Student: A tryptophan sits in a loop of this target, flanked by glutamates. The protein is translation initiation factor 1A from a Thermoprotei archaeon.

Target: MVKQVPEEEKQELRLPSEWEVVGVVTKLLGYDRLEVKCADGHTRIARIPGRFKKKVWFREGDIVLVAPWDFQAKSKADVVWRYSRDEVRELDKMGMLKFLETR

Our 66-residue starting minibinder: HQEEEDVESMVQYLENMLQGMEEMGAAEKYPKAYERIMAMYERNKARLAELRRRRLAEERRQRGQQ

Predicted starting complex, target first:
């Protein structure tokens, strides 16, 4: 039996680039769409691009990076990254997730 | 006007993120990450200032002078 484990741990922490916003998945809308509450205060419907569909499972509470669309940028976006638990912990240490922390 | 609103939202988002990073001491502990976010903030702030200047200049031309 062959174990195929993708080796993705050695990547540098993906930080937001121009026009990318951090957010939290609040609902799974089915198929390729997520509801994401973003750090800029907007809630967006984000599309999951095809390259993620086979490798990434999205869950409520996941921290993601989205790119708002050029049109309807306050309501629509594409998912560009899903942070792992270790990455989320690192972002938290940096203070980049304060909009999520209620303690 | 639409681009201006989008850039203004980005500026506010980055400012809030930088404030949280500063509260956690990230400028000292994670200087590369902090510098990157700060640079994005400064670029967006400069862009916002330019868009506002262009809008105000265009409004003056449409009014004719005063």
């Amino acid at each position: 039996m062959v174990k195929q484990v993708p080796e993705e741990e050695k990547q540098e922490l993906r930080l937001p680039s121009e026009w990318e916003v951090v957010g939290v998945v609040t609902k799974l809308l089915g198929y390729d769409r997520l509801e994401v509450k973003c750090a800029d205060g907007h809630t967006r419907i984000a599309r999951i691009p095809g390259r993620f569909k086979k490798k990434v499972w999205f869950r409520e509470g996941d921290i993601v990076l989205v790119a708002p669309w050029d049109f309807q940028a306050k309501s629509k976006a594409d998912v560009v990254w899903r942070y792992s638990r270790d990455e989320v912990r690192e972002l938290d240490k940096m203070g980049m997730l304060k909009f999520l922390e209620t303690r | 006007h639409q681009e201006e609103e989008d850039v203004e939202s980005m500026v506010q988002y980055l400012e809030n993120m930088l404030q949280g990073m500063e509260e956690m001491g990230a400028a000292e502990k994670y200087p590369k990450a902090y510098e990157r976010i700060m640079a994005m903030y400064e670029r967006n702030k400069a862009r916002l200032a330019e868009l506002r200047r262009r809008r105000l200049a265009e409004e003056r031309r449409q009014r004719g002078q005063q």

How do they meet?

Tutor: That tryptophan, Trp19, touches the binder's Met10. The binder's Tyr13 lies against target Val21, Ala39 and Asp40, while its Met17, Met21 and Met24 cover target Met94 to Met96. All structures and outcomes here come from computation, with nothing measured experimentally. Each trial changes the template, our best binder so far.

Student: What about tyrosine 13 to phenylalanine and methionine 24 to alanine, in the first helix?

Tutor: Predicted binding is weaker. Without its hydroxyl, the ring loses hydrogen bonds to the target backbone at Glu20 and Val22. Alanine hardly reaches target Met94 and Gly95, which methionine covered. Either loss could matter.

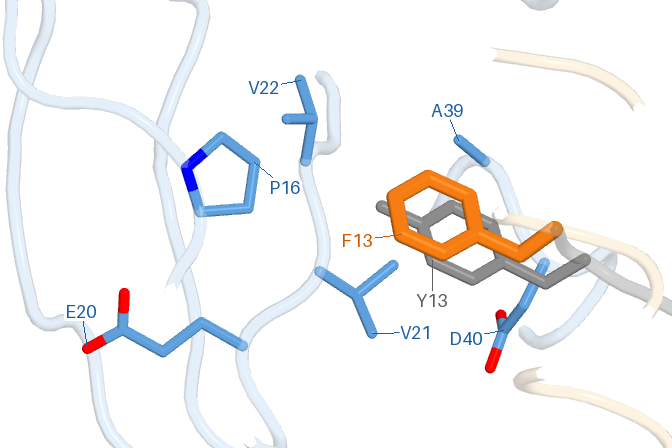
Tyrosine 13 to phenylalanine near target Glu20 and Val22, with the old side chain gray, the new orange and the target's residues blue. Throughout, dashed lines are the polar contacts of just the one model drawn; the description keeps to bonds found in a majority of the models.

Student: Tyrosine 13 to glutamate, with arginine 36 to lysine and arginine 43 to alanine in the second helix?

Tutor: That ranks far worse, with no reliable placement. The ring is gone, as is Arg43's salt bridge to target Glu18. Arg36 previously touched target Leu15.

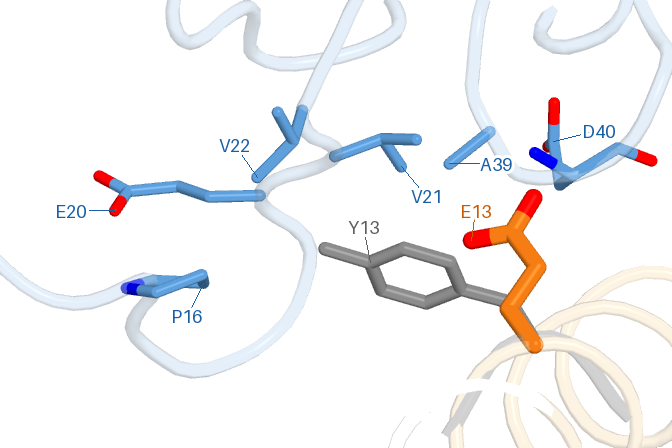
Tyrosine 13 to glutamate, overlaid on the earlier pose near target Val21 and Asp40.

Student: Tyrosine 13 to glutamate with arginine 43 to lysine?

Tutor: Predicted binding is again far weaker and the pose uncertain, although position 43 stays positive. Suspicion falls on the glutamate, which would put negative charge near target Asp40.

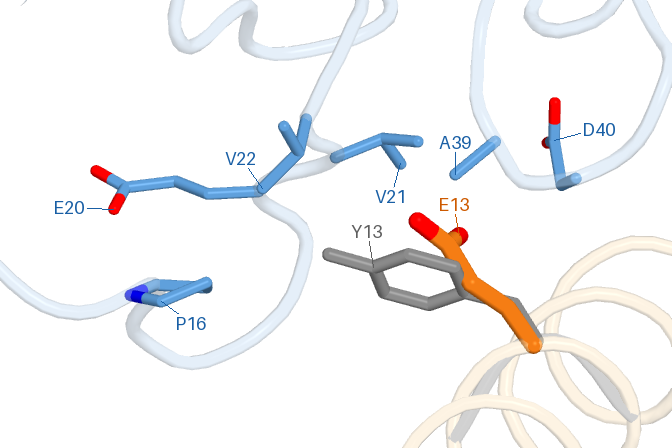
Tyrosine 13 to glutamate, superimposed on the earlier pose beside target Ala39 and Asp40.

Student: Aspartate 6 to glutamine, tyrosine 13 to histidine and methionine 21 to phenylalanine?

Tutor: This is expected to be a much weaker binder, with no dependable pose. Asp6 only grazed target Lys74. Histidine may be too small and polar to replace tyrosine, or phenylalanine too rigid against target Met96.

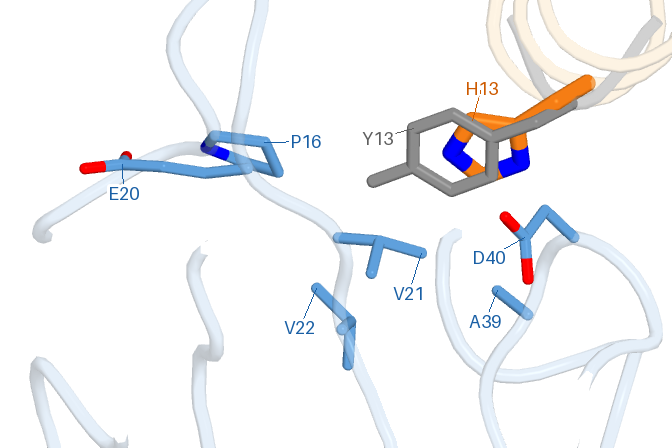
Tyrosine 13 to histidine near target Val21 and Ala39.

Student: Methionine 10 to leucine and alanine 33 to isoleucine?

Tutor: They are predicted to diminish binding greatly. Leu10 still meets target Trp19, and Ile33 keeps target Met94 while adding Leu15, so the contacts don't explain it.

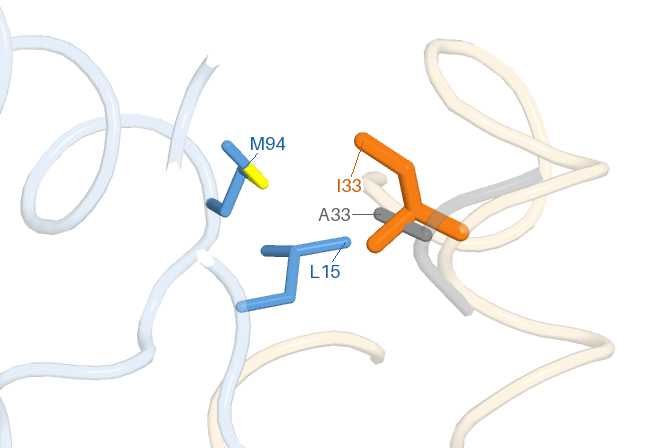
Alanine 33 to isoleucine beside target Leu15 and Met94.

Student: Aspartate 6 to asparagine, valine 7 to methionine and arginine 36 to isoleucine?

Tutor: The design ranks about the same, so the template stays. Asn6 remains peripheral, Met7 rests more fully on target Trp19, and Ile36 keeps target Leu15. Arginine's charge seems dispensable there.

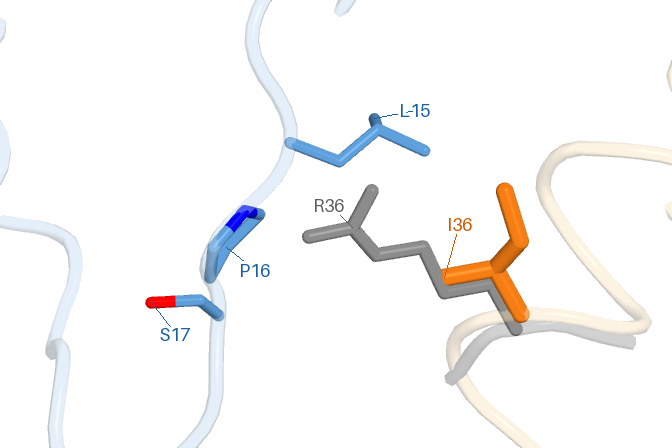
Arginine 36 to isoleucine near target Leu15.

Student: Glutamate 23 to asparagine, alanine 26 to glutamine and arginine 43 to tyrosine?

Tutor: Predicted binding is much weaker, and the binder cannot be placed confidently. Glu23 only brushed target Lys98, but glutamine may crowd target Met94 where the loop's Ala26 fitted, and tyrosine cannot form the salt bridge to target Glu18.

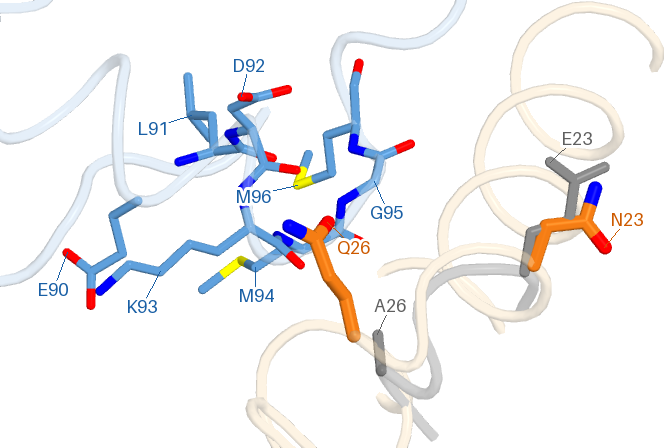
Alanine 26 to glutamine and glutamate 23 to asparagine, overlaid on the earlier pose near target Met94.

Student: Valine 7 to threonine and asparagine 44 to histidine?

Tutor: These are predicted to boost binding, and both enter the template. His44 keeps asparagine's hydrogen bond to target Glu18, adds bonding to its backbone, and leans against target Trp19. Position 7 still just skims Trp19, so histidine's polar ring is the likelier contributor.

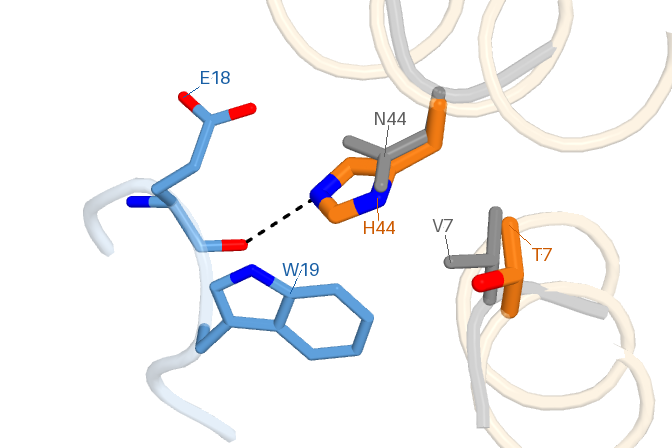
Asparagine 44 to histidine and valine 7 to threonine beside target Glu18 and Trp19.

Student: Aspartate 6 to arginine and serine 9 to asparagine?

Tutor: Predicted binding is stronger, and both carry forward. The old residues made only glancing contact. Arg6 now forms a salt bridge with target Asp70 and rests on Ala73, while Asn9 hydrogen-bonds to target Asp40. Longer reach and complementary chemistry probably suit this acidic edge.

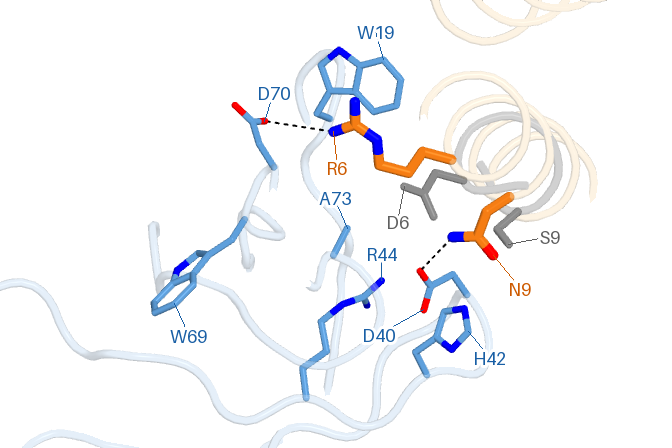
Aspartate 6 to arginine and serine 9 to asparagine near target Asp70, Ala73 and Asp40.

Student: Methionine 17 to leucine and glycine 20 to alanine?

Tutor: The pair ranks far worse. Leu17 retains target Met96 and Ala20 presses closer to target Lys98, but the binder's Tyr13 loses its backbone hydrogen bonds. Branching or added bulk may shift the helix.

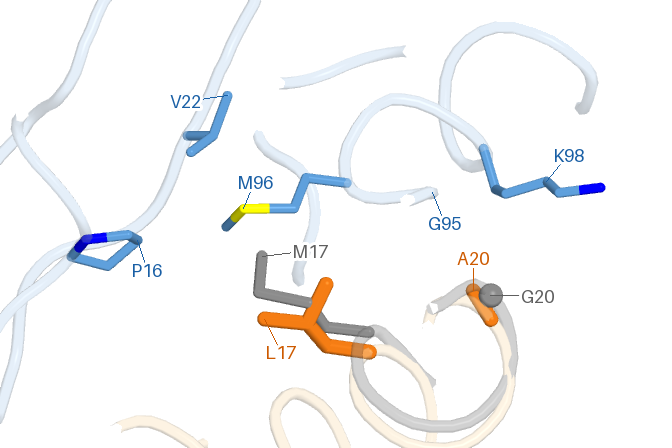
Methionine 17 to leucine and glycine 20 to alanine near target Met96 and Lys98.

Student: Tyrosine 13 to phenylalanine with tyrosine 30 to lysine?

Tutor: This is expected to be a far weaker binder. Position 13 again loses its hydrogen bonds. In the loop, Lys30 trades contact with target Lys93 and Met94 for a salt bridge to Glu90, perhaps a poor exchange for covering methionine.

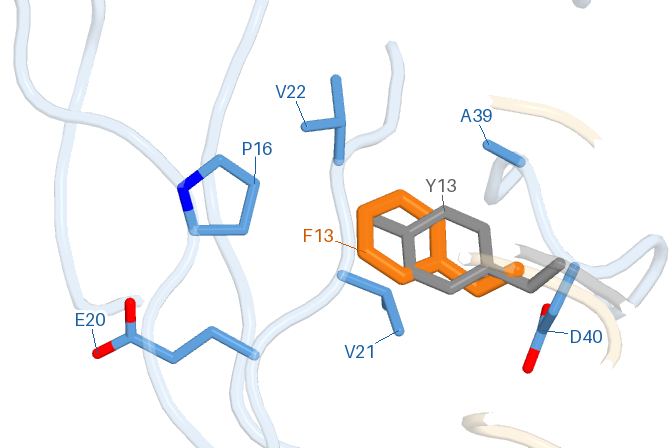
Tyrosine 13 to phenylalanine among target Pro16, Val21 and Val22.

Student: Arginine 6 to aspartate and methionine 24 to serine?

Tutor: Predicted binding is far weaker. Asp6 touches target Trp19 but gives up the bridge to Asp70, and small, polar Ser24 largely uncovers target Met94 and Gly95.

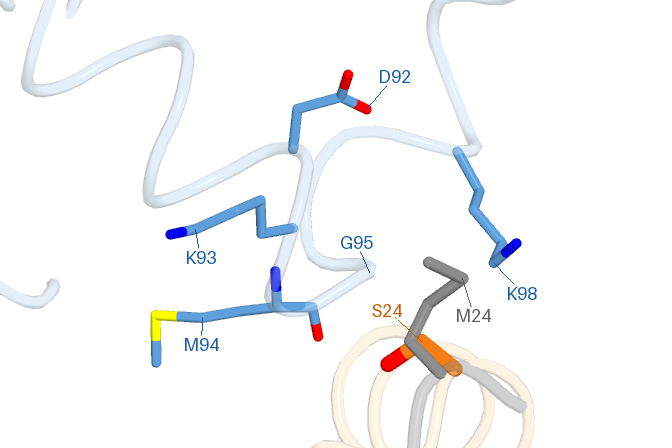
Methionine 24 to serine near target Met94, Gly95 and Lys98.

Student: Methionine 21 to threonine and methionine 40 to histidine?

Tutor: That ranks worse. His40 keeps target Ser17 and Glu18 and adds a hydrogen bond to Pro16's backbone, but shorter Thr21 scarcely reaches target Met96. The lost hydrophobic contact may outweigh the gain.

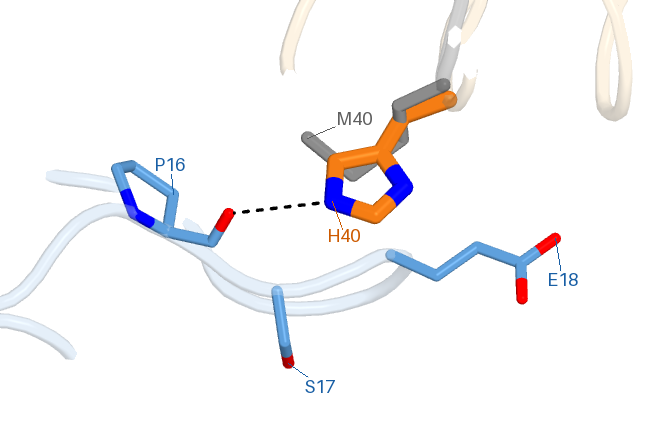
Methionine 40 to histidine beside target Pro16, Ser17 and Glu18.

Student: Tyrosine 13 to phenylalanine, methionine 17 to leucine and tyrosine 30 to proline?

Tutor: Together they are predicted to diminish binding sharply. Phe13 leaves its old site and touches only target Pro16, while positions 17 and 30 lose their hold on target Met96 and Met94. The binder appears to slip.

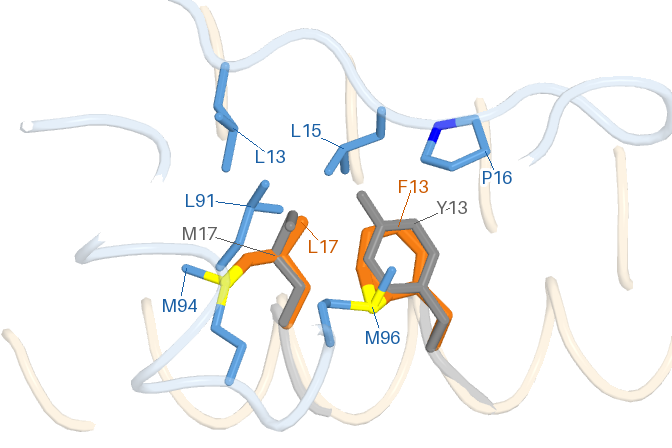
Tyrosine 13 to phenylalanine and methionine 17 to leucine near target Pro16 and Met96, with the old binder overlaid on the new pose.

Student: Threonine 7 to tyrosine and methionine 17 to phenylalanine?

Tutor: The result ranks far worse. Tyr7 settles against target Trp19, and Phe17 adds target Val22 and Ala39 to Met96. The contacts offer little explanation, though the rings may crowd the interface.

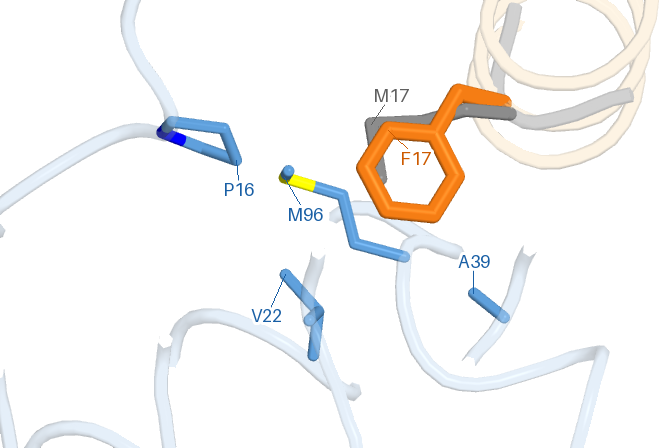
Methionine 17 to phenylalanine among target Val22, Ala39 and Met96.

Student: Arginine 6 to tyrosine, glutamate 23 to aspartate and arginine 43 to glutamine?

Tutor: Predicted binding is weaker. Tyr6 touches target Trp19 and Ala73, but Asp23 and Gln43 make no lasting contact. Losing the salt bridges to target Asp70 and Glu18 is a plausible cause.

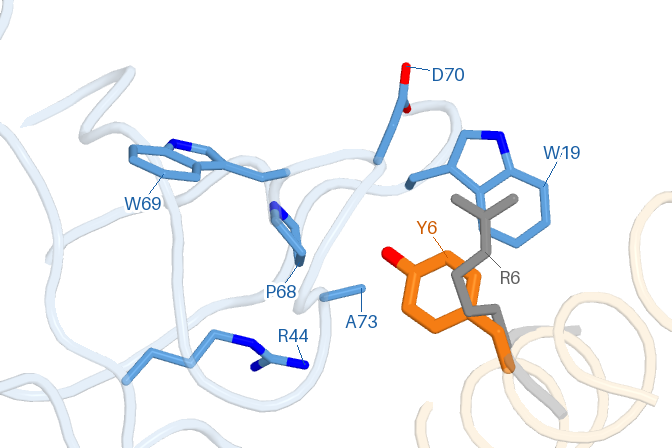
Arginine 6 to tyrosine near target Trp19, Asp70 and Ala73.

Student: Glutamate 23 to aspartate, methionine 24 to tryptophan and isoleucine 37 to leucine?

Tutor: This is expected to be a much weaker binder. Asp23 gains a salt bridge to target Lys98, and position 37 stays marginal. Trp24, possibly too bulky, loses target Met94 and Gly95, and the binder's Met21 leaves target Met96.

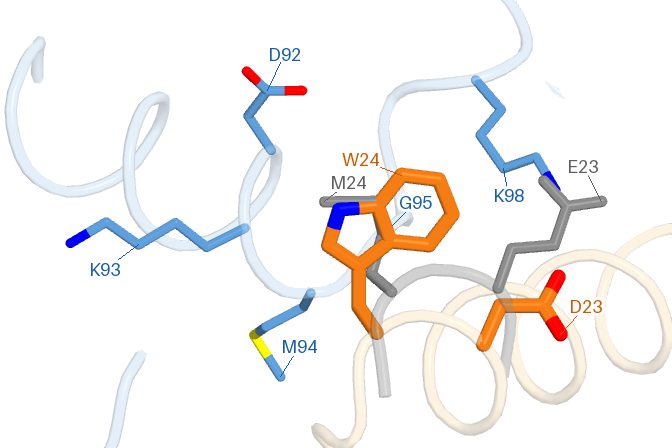
Methionine 24 to tryptophan and glutamate 23 to aspartate near target Met94 and Lys98.

Student: Glutamine 2 to proline, methionine 10 to glutamine and tyrosine 13 to phenylalanine?

Tutor: The combination ranks better and becomes the template. Gln10 keeps target Trp19 and adds hydrogen bonds to the backbone of Glu18 and Glu20. Phe13 loses tyrosine's bonds but gains target Pro16 and Val22, while Pro2 just grazes target Asp70. Glutamine may compensate for the hydroxyl, which would fit phenylalanine faring poorly without it, though no change is isolated.

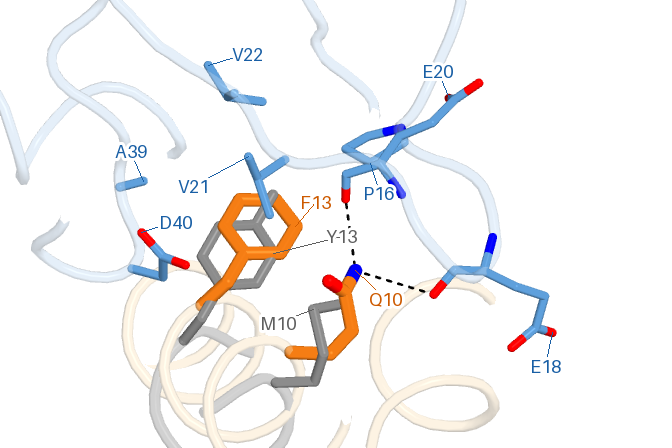
Tyrosine 13 to phenylalanine and methionine 10 to glutamine near target Glu18, Glu20 and Val22.

Student: Glutamine 10 to arginine and histidine 44 to lysine?

Tutor: They are predicted to diminish binding. Arg10 preserves glutamine's contacts, but Lys44, though still touching target Trp19, loses the hydrogen bonds to Glu18. Positive charge alone seems insufficient here.

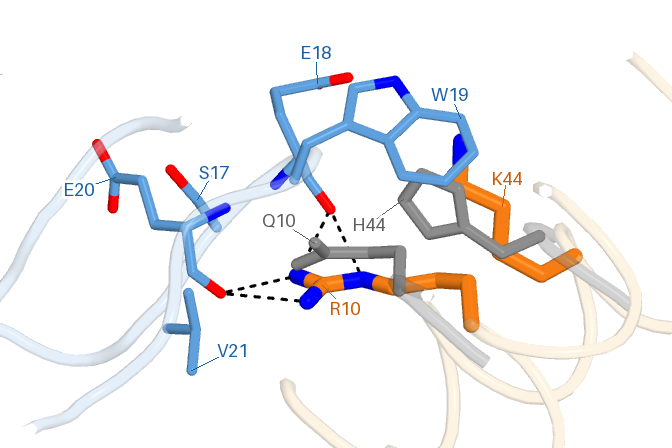
Glutamine 10 to arginine and histidine 44 to lysine beside target Glu18, Trp19 and Glu20.

Student: Which design is best overall?

Tutor: The template with Pro2, Arg6, Thr7, Asn9, Gln10, Phe13 and His44. It ranks far better than the start, with a confidently predicted interface: HPEEERTENQVQFLENMLQGMEEMGAAEKYPKAYERIMAMYERHKARLAELRRRRLAEERRQRGQQ

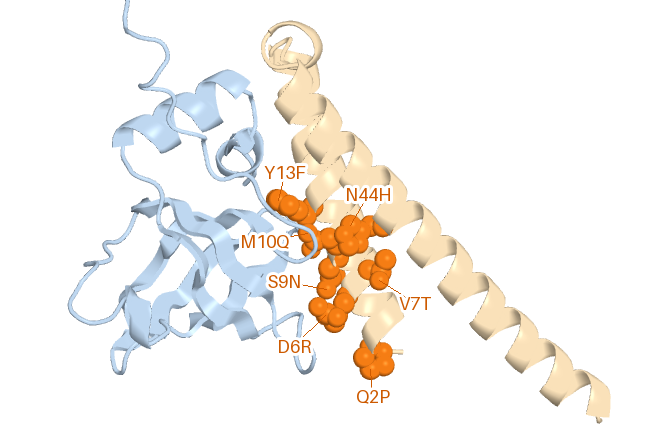
The whole final complex, target pale blue and binder pale orange, with side chains that differ from the start as orange spheres.

Student: So what does this target want?

Tutor: The predictions favor hydrogen-bonding side chains that also lie against target Trp19, as the binder's Gln10 and His44 do. They favor arginines at binder positions 6 and 43, facing target Asp70 and Glu18, and asparagine at 9, near target Asp40 and His42. Position 13 suits tyrosine, or phenylalanine when Gln10 bonds to the target backbone. Flexible methionines at 17, 21 and 24, with Tyr30, cover the target's Met94 and Met96 patch.

Since the changes come in groups, individual blame is uncertain. Still, the predictions argue against glutamate or histidine at 13, against shrinking those methionines or replacing them with branched or aromatic side chains, and against trading hydrophobic cover for a salt bridge at the rim.